The target is a helix-turn-helix transcriptional regulator from Bifidobacterium.

Target sequence: MTGRLLTPDEAAGMLGITPKTLANKRSTGGGPKYIKLGPPPADGHRDNRPVRYTPQALADWMESMGRTRPLWRE

Starting nanobody, numbered sequentially along the chain: QLQLVESGGGLVQAGGSLRLSCTASGSIFNMGWFRQGPGKEREFVASIRWSDGSTYYADSVKGRFTISRDNAKNTLYLQMNSLKSEDTAVYYCAAWGRGGGGPIRFHWGKGTRVTVSS

Predicted structure:
Amino acid sequence: MTGRLLTPDEAAGMLGITPKTLANKRSTGGGPKYIKLGPPPADGHRDNRPVRYTPQALADWMESMGRTRPLWRE
Amino acid sequence: QLQLVESGGGLVQAGGSLRLSCTASGSIFNMGWFRQGPGKEREFVASIRWSDGSTYYADSVKGRFTISRDNAKNTLYLQMNSLKSEDTAVYYCAAWGRGGGGPIRFHWGKGTRVTVSS
């Protein structure tokens, strides 16, 4: 993988929002696309897989906002 | 192509101070500092938004670190005070945004090492 994966902490920092706000967007939708590392959990188990973001996913999301609003204003 | 060059890293005693600098070839990007400590994942430290100069800090550094930017010199600074051993890391400068139109881009420097001794 040539791209650098971003932790949620890094991604939130680049977006100018809190990690909590970014997590809320994961739950409700409407945020950047994200990846869960590793195989999905067994049925009935919590999904504790680490979340990562690609720079491209952040760029795509910021582009969609930049066409209608400033990149990080919410 | 944007170039990011960090400097100012070194060895410092706990309780001491350092000032990191990052020189860029253009300054129409959002910019910030990230760090990776030994055996840890990379984490956000502080950022400055291009459009209005708003600053953001990780909770772990609030009140101790100050990010600032000198637009005339195209230089980003991180003033680090009251340093702790937990601040030991390679510190990376980053820039992101449109840069003058076109697609959003991300740029990272090679990093500068900060070691805080107890």

Every structure and binding outcome here is predicted by computation rather than measured.

Q: The starting nanobody is the first template, meaning the best design so far. Is the substitution D52->Y, in its CDR2 loop, a gain, a loss or neutral for binding?

A: A predicted gain, and the variant becomes the template. Neither aspartate nor tyrosine holds a steady contact here, but binder R49 now meets target L71 and forms a salt bridge with target E74, which also hydrogen-bonds to the backbone of binder S51. The benefit may be indirect: removing a negative charge could let the target's acidic last residue approach.

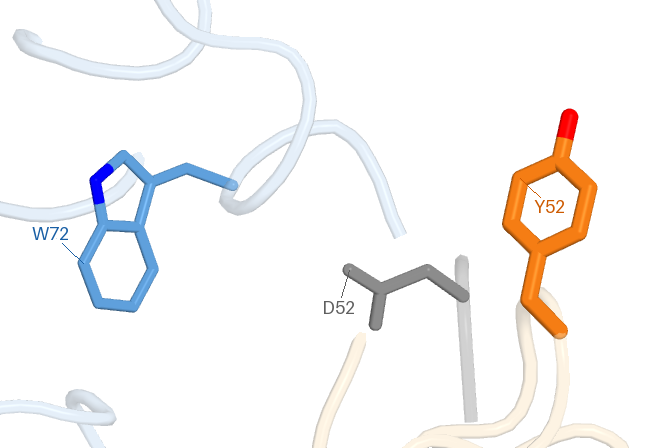
D52->Y is shown with target W72, the old side chain in gray, the new one in orange and the target in blue. These views use one predicted model apiece and draw its polar contacts as dashes; a bond that most other predictions lack is treated as absent in the text.

Q: Is the W96->I variant, altered in CDR3, a stronger binder?

A: Yes, it is predicted to be stronger, and I96 is carried forward. Isoleucine gives up tryptophan's hydrogen bond to the target M14 backbone but packs against target M14 and A59. The pose shifts: binder N30 and S47 gain hydrogen bonds to the target backbone and binder A94 reaches M14, while binder E41 loses target T7 and R52. A compact hydrophobic side chain may let the surfaces settle together better.

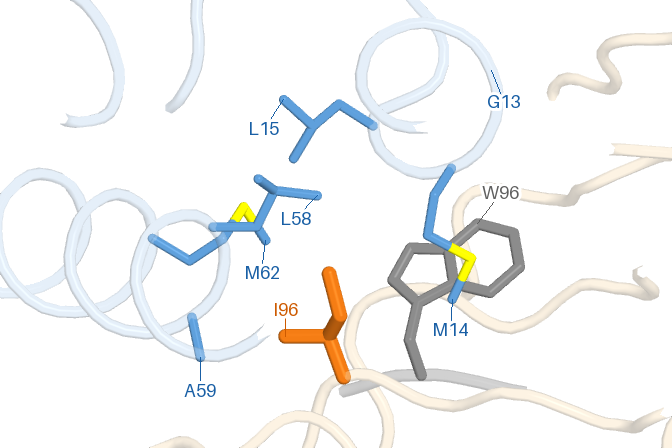
W96->I is shown with target M14, L58, A59 and M62.

Q: Imagine a binder that differs from the template only by Y56->F and R98->A. How would its affinity compare?

A: Predicted affinity is comparable, so the template stays. Without the hydroxyl, position 56 keeps target G16 but loses target I17 and a hydrogen bond to the T18 backbone. Alanine at 98 removes the salt bridge to target E63. Neither polar link appears essential.

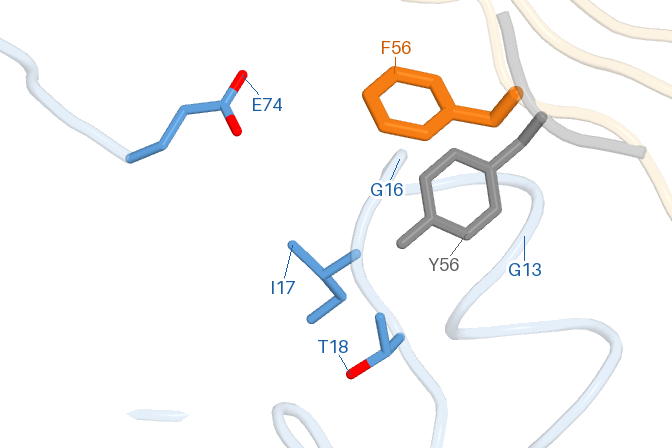
Y56->F is shown with target G16, I17 and T18.

Q: Is S47->R together with R105->F neutral as far as binding goes?

A: No, the pair is predicted to be highly detrimental and is dropped. S47 hydrogen-bonds to the backbone of target G13, whereas arginine bonds to that of M14 and L15. Position 105 only grazes the target in either form. The pose shifts, and binder R98 loses its salt bridge. Crowding at 47 is plausible, but neither substitution is tested alone.

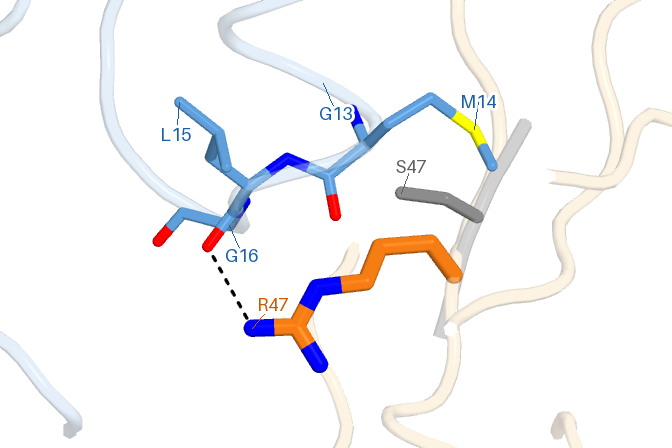
S47->R is shown with target G13, M14, L15 and G16.

Q: Would you label F106->E a gain, a loss or neutral for binding?

A: A large predicted loss, so F106 stays. Its ring rests against target M14 and P55. The variant cannot be placed reliably on the target, so its contacts are unknown, but burying a charge against these nonpolar residues is likely to be costly.

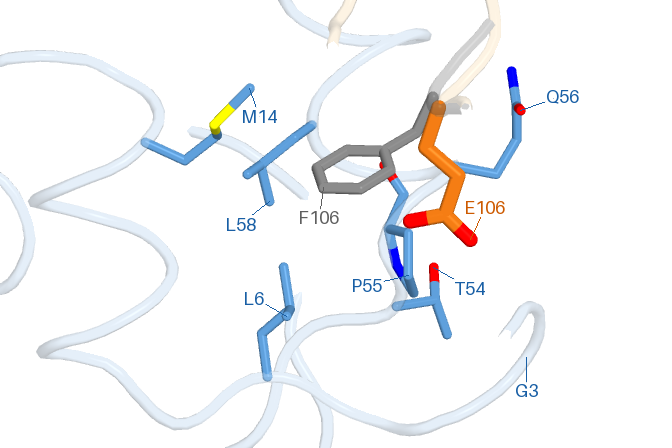
F106->E is laid onto the template's pose, with target L6, M14, P55 and L58.

Q: Does I104->R make a stronger binder?

A: No, it is predicted to bind about as well, and the template is unchanged. Arginine adds a salt bridge to target E63 and keeps target M62 but loses A59. The backbone at 104 hydrogen-bonds to target Q56 and E63 with either side chain, which may explain the tolerance.

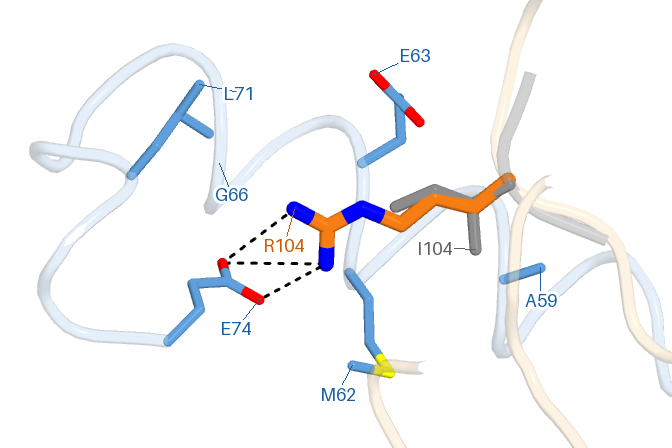
I104->R is shown with target A59, M62 and E63.

Q: Suppose the template receives both N30->I and I104->L. How would its affinity compare?

A: Predicted affinity is higher, and both substitutions join the template. Position 30 trades a hydrogen bond to the target M14 backbone for nonpolar contact with target M14, L15 and M62. L104 keeps the same partners as isoleucine. The contacts suggest that covering the hydrophobic patch from position 30 helps, though this trial cannot separate the two substitutions.

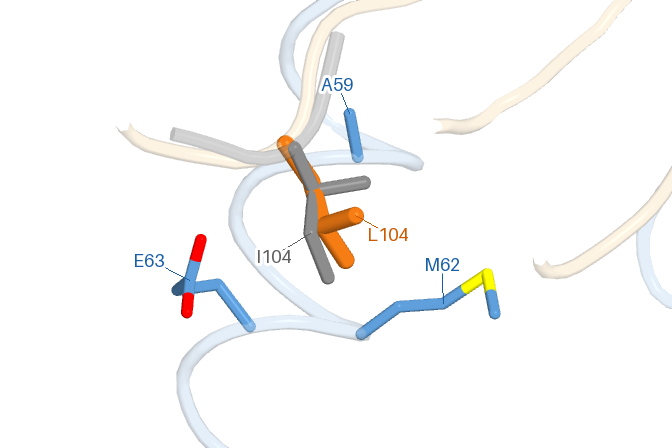
I104->L is shown with target A59, M62 and E63.

Q: Is I96->L a neutral change for binding?

A: Yes, it is modelled as neutral, and I96 stays. Both isomers touch target A59 and M62, with leucine reaching target M14 in place of L58. One nonpolar contact seems to stand in for another.

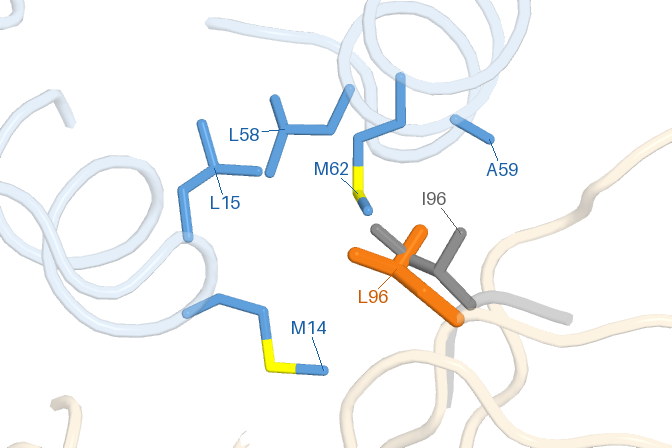
I96->L is shown with target M14, L58, A59 and M62.

Q: Does I30->M with R105->A count as a gain, a loss or neutral?

A: Neutral in the prediction, so neither is kept. Methionine covers target M14, L15 and M62 just as isoleucine does. Position 105 merely brushes target Q56 and A59 before and after, so shortening it probably sacrifices little.

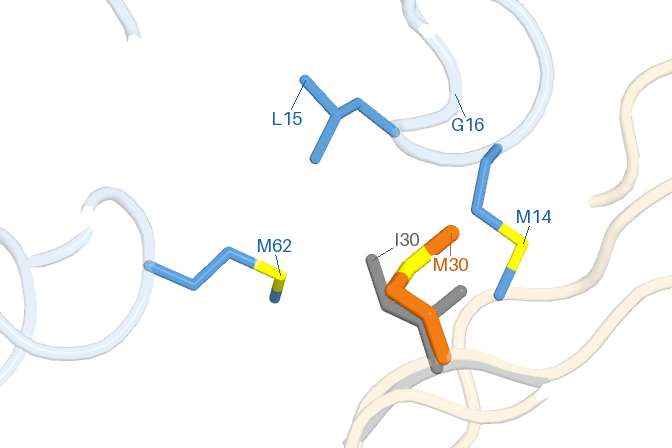
I30->M is shown with target M14, L15 and M62.

Q: Is the I30->L variant a stronger binder?

A: No, its computed binding is about the same, and I30 remains. Leucine lies against the same target residues, M14, L15 and M62. This patch seems to care more about hydrophobic character than about where the side chain branches.

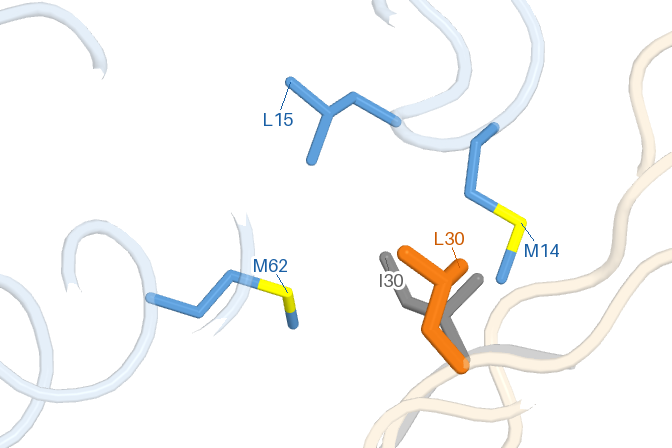
I30->L is shown with target M14, L15 and M62.

Q: Picture the template with only R49->K and I96->N changed. How would its affinity compare?

A: Predicted affinity is much lower, and the pair is discarded. R49 hydrogen-bonds to the backbones of target L15 and W72 and leans on W72, whereas lysine touches only target G16. Asparagine at 96 keeps target M62 but loses L58 and A59. Losing arginine's branched hydrogen-bonding group and putting an amide on a nonpolar surface could each hurt, and their shares are unknown.

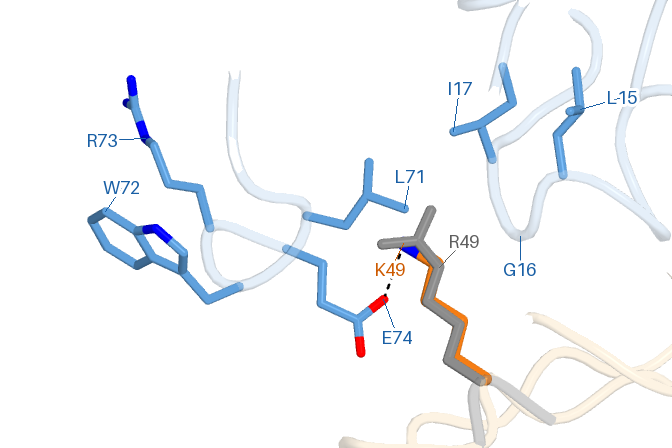
R49->K is shown with target L15, G16 and W72.

Q: Is F106->Y neutral as far as binding goes?

A: No, it is predicted to be detrimental, so phenylalanine stays. Tyrosine retains target M14 and P55 and even adds target L6, so the contacts alone do not explain the loss. One possibility is that its hydroxyl sheds water without finding a hydrogen-bond partner.

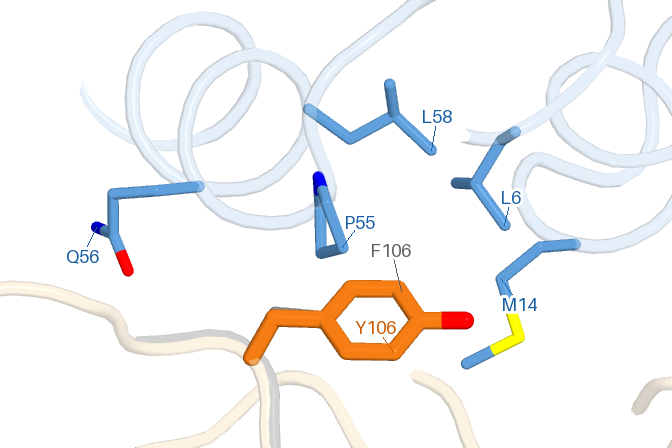
F106->Y is shown with target L6, M14 and P55.

Q: How would you label I96->W with R105->Y: gain, loss or neutral?

A: A large computed loss, leaving the template as it is. Tryptophan regains its hydrogen bond to the target M14 backbone and adds packing with target M14 and P55, but binder F44 and S47 lose M14, and binder I30 loses target M62. Position 105 goes from marginal contact to nothing steady. The bulky indole may displace its neighbors, in keeping with the earlier W96->I result, although Y105 could contribute.

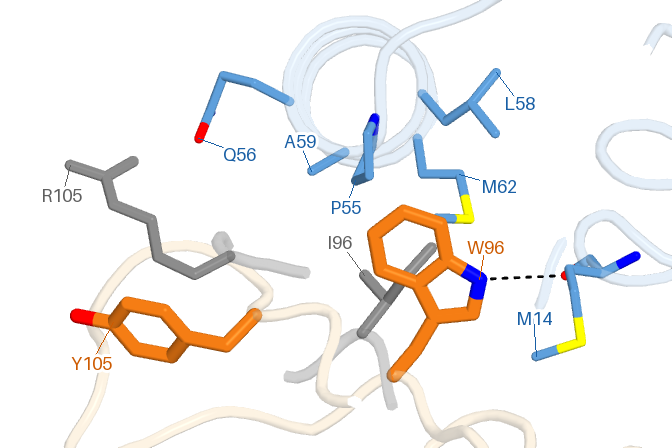
I96->W and R105->Y are shown with target M14, P55, Q56, A59 and M62.

Q: Does I96->P give a stronger binder?

A: No, it is predicted to be far weaker and is not kept. Proline touches target M62 but lets go of L58 and A59, and binder I30, F44 and S47 also lose packing. Although nonpolar, proline has a short reach and constrains the backbone, either of which could spoil the fit.

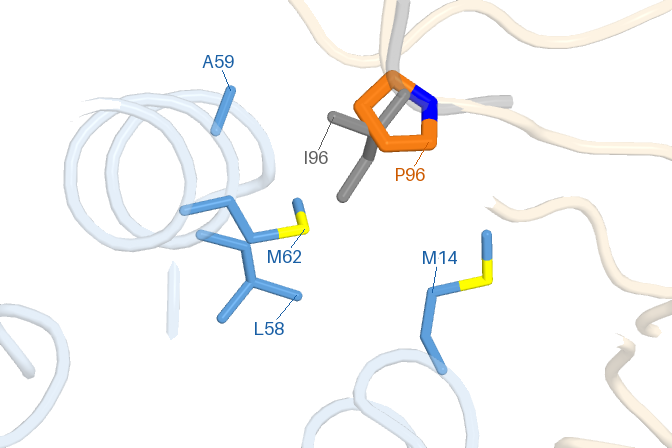
I96->P is shown with target M14, L58, A59 and M62.

Q: Imagine that I30->V is the only difference from the template. How would affinity compare?

A: It is expected to be roughly unchanged, and the template stands. Valine, one carbon smaller, retains target M62 but no longer reaches target M14 or L15. Partial coverage of this patch appears to be enough.

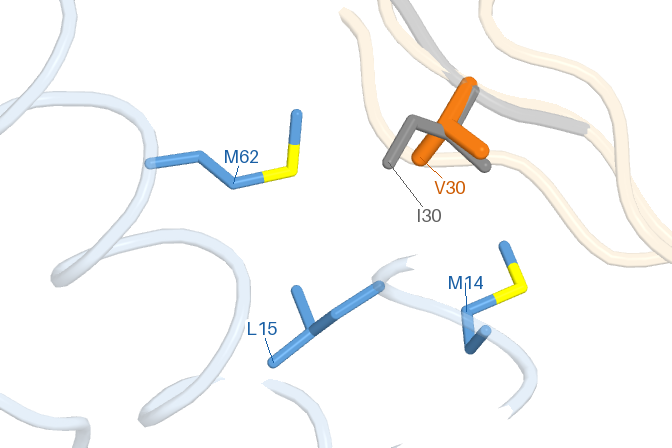
I30->V is shown with target M14, L15 and M62.

Q: Is Y56->M a neutral substitution?

A: Yes, it is predicted to be neutral, and Y56 stays. Methionine still lies along target loop residues G16 and I17, while losing G13. An aromatic ring does not seem necessary here.

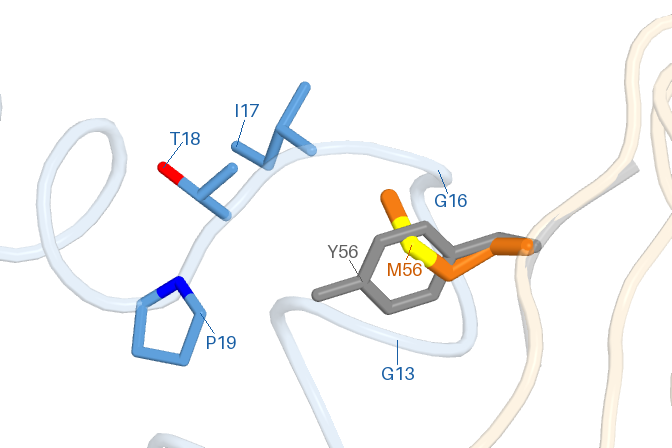
Y56->M is shown with target G13, G16 and I17.

Q: Is F29->M, in CDR1, a gain, a loss or neutral for binding?

A: Neutral as modelled, so F29 is retained. Phenylalanine contacts target M62 and L71, whereas methionine only skims M62. That packing apparently contributes little.

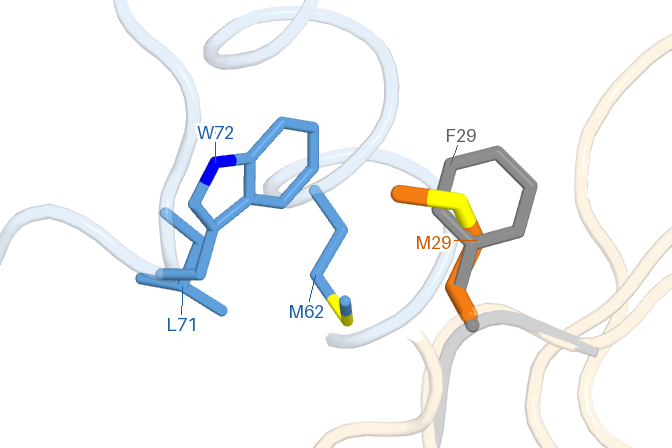
F29->M is shown with target M62, L71 and W72.

Q: Is the F106->V variant a stronger binder?

A: No, it is predicted to be much weaker and is set aside. Valine keeps target P55 but loses target M14. Binder F44 also loses M14, and binder I96 exchanges target L58 for M14. Valine is probably too small to fill the space the ring occupies.

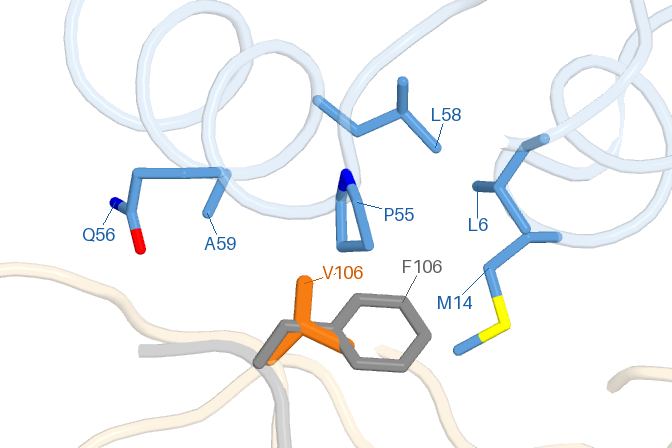
F106->V is shown with target L6, M14, P55 and L58.

The best design overall carries N30->I, D52->Y, W96->I and I104->L. It is predicted to bind far better than the starting nanobody, and its interface is modelled with confidence.

Final sequence: QLQLVESGGGLVQAGGSLRLSCTASGSIFIMGWFRQGPGKEREFVASIRWSYGSTYYADSVKGRFTISRDNAKNTLYLQMNSLKSEDTAVYYCAAIGRGGGGPLRFHWGKGTRVTVSS

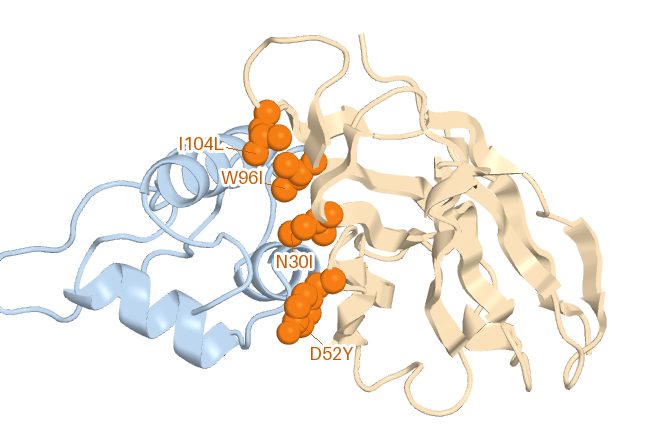
The whole final complex is shown with the target in pale blue, the binder in pale orange and the side chains that differ from the start as orange spheres.

The predictions favor a binder that covers the target's nonpolar helical surface, formed by M14, L15, P55, L58, A59 and M62, with hydrophobic side chains of fitting size. Binder positions 106 and 96 look the most selective. Phenylalanine at 106 outperforms tyrosine, valine and glutamate, while 96 does best with isoleucine or leucine. Position 30 accepts isoleucine, leucine, methionine or valine.

Around this core, the favored design keeps binder S47 and R49, which hydrogen-bond to the target backbone, although each is replaced only alongside another substitution. Tyrosine is preferred to aspartate at 52 and rests against target W72 in the final model. Binder F34, F44, A94 and W108 add packing, and binder R42 forms a salt bridge with target E10, but these positions are untested. Binder positions 29, 56, 98, 104 and 105 each tolerate at least one replacement.

The predictions argue against charge, a hydroxyl or a small side chain at 106, and against tryptophan or proline at 96. They also disfavor S47->R paired with R105->F, and R49->K paired with I96->N. An added hydrogen bond or salt bridge does not by itself improve predicted binding, and a close nonpolar fit that leaves neighboring contacts intact appears to matter more.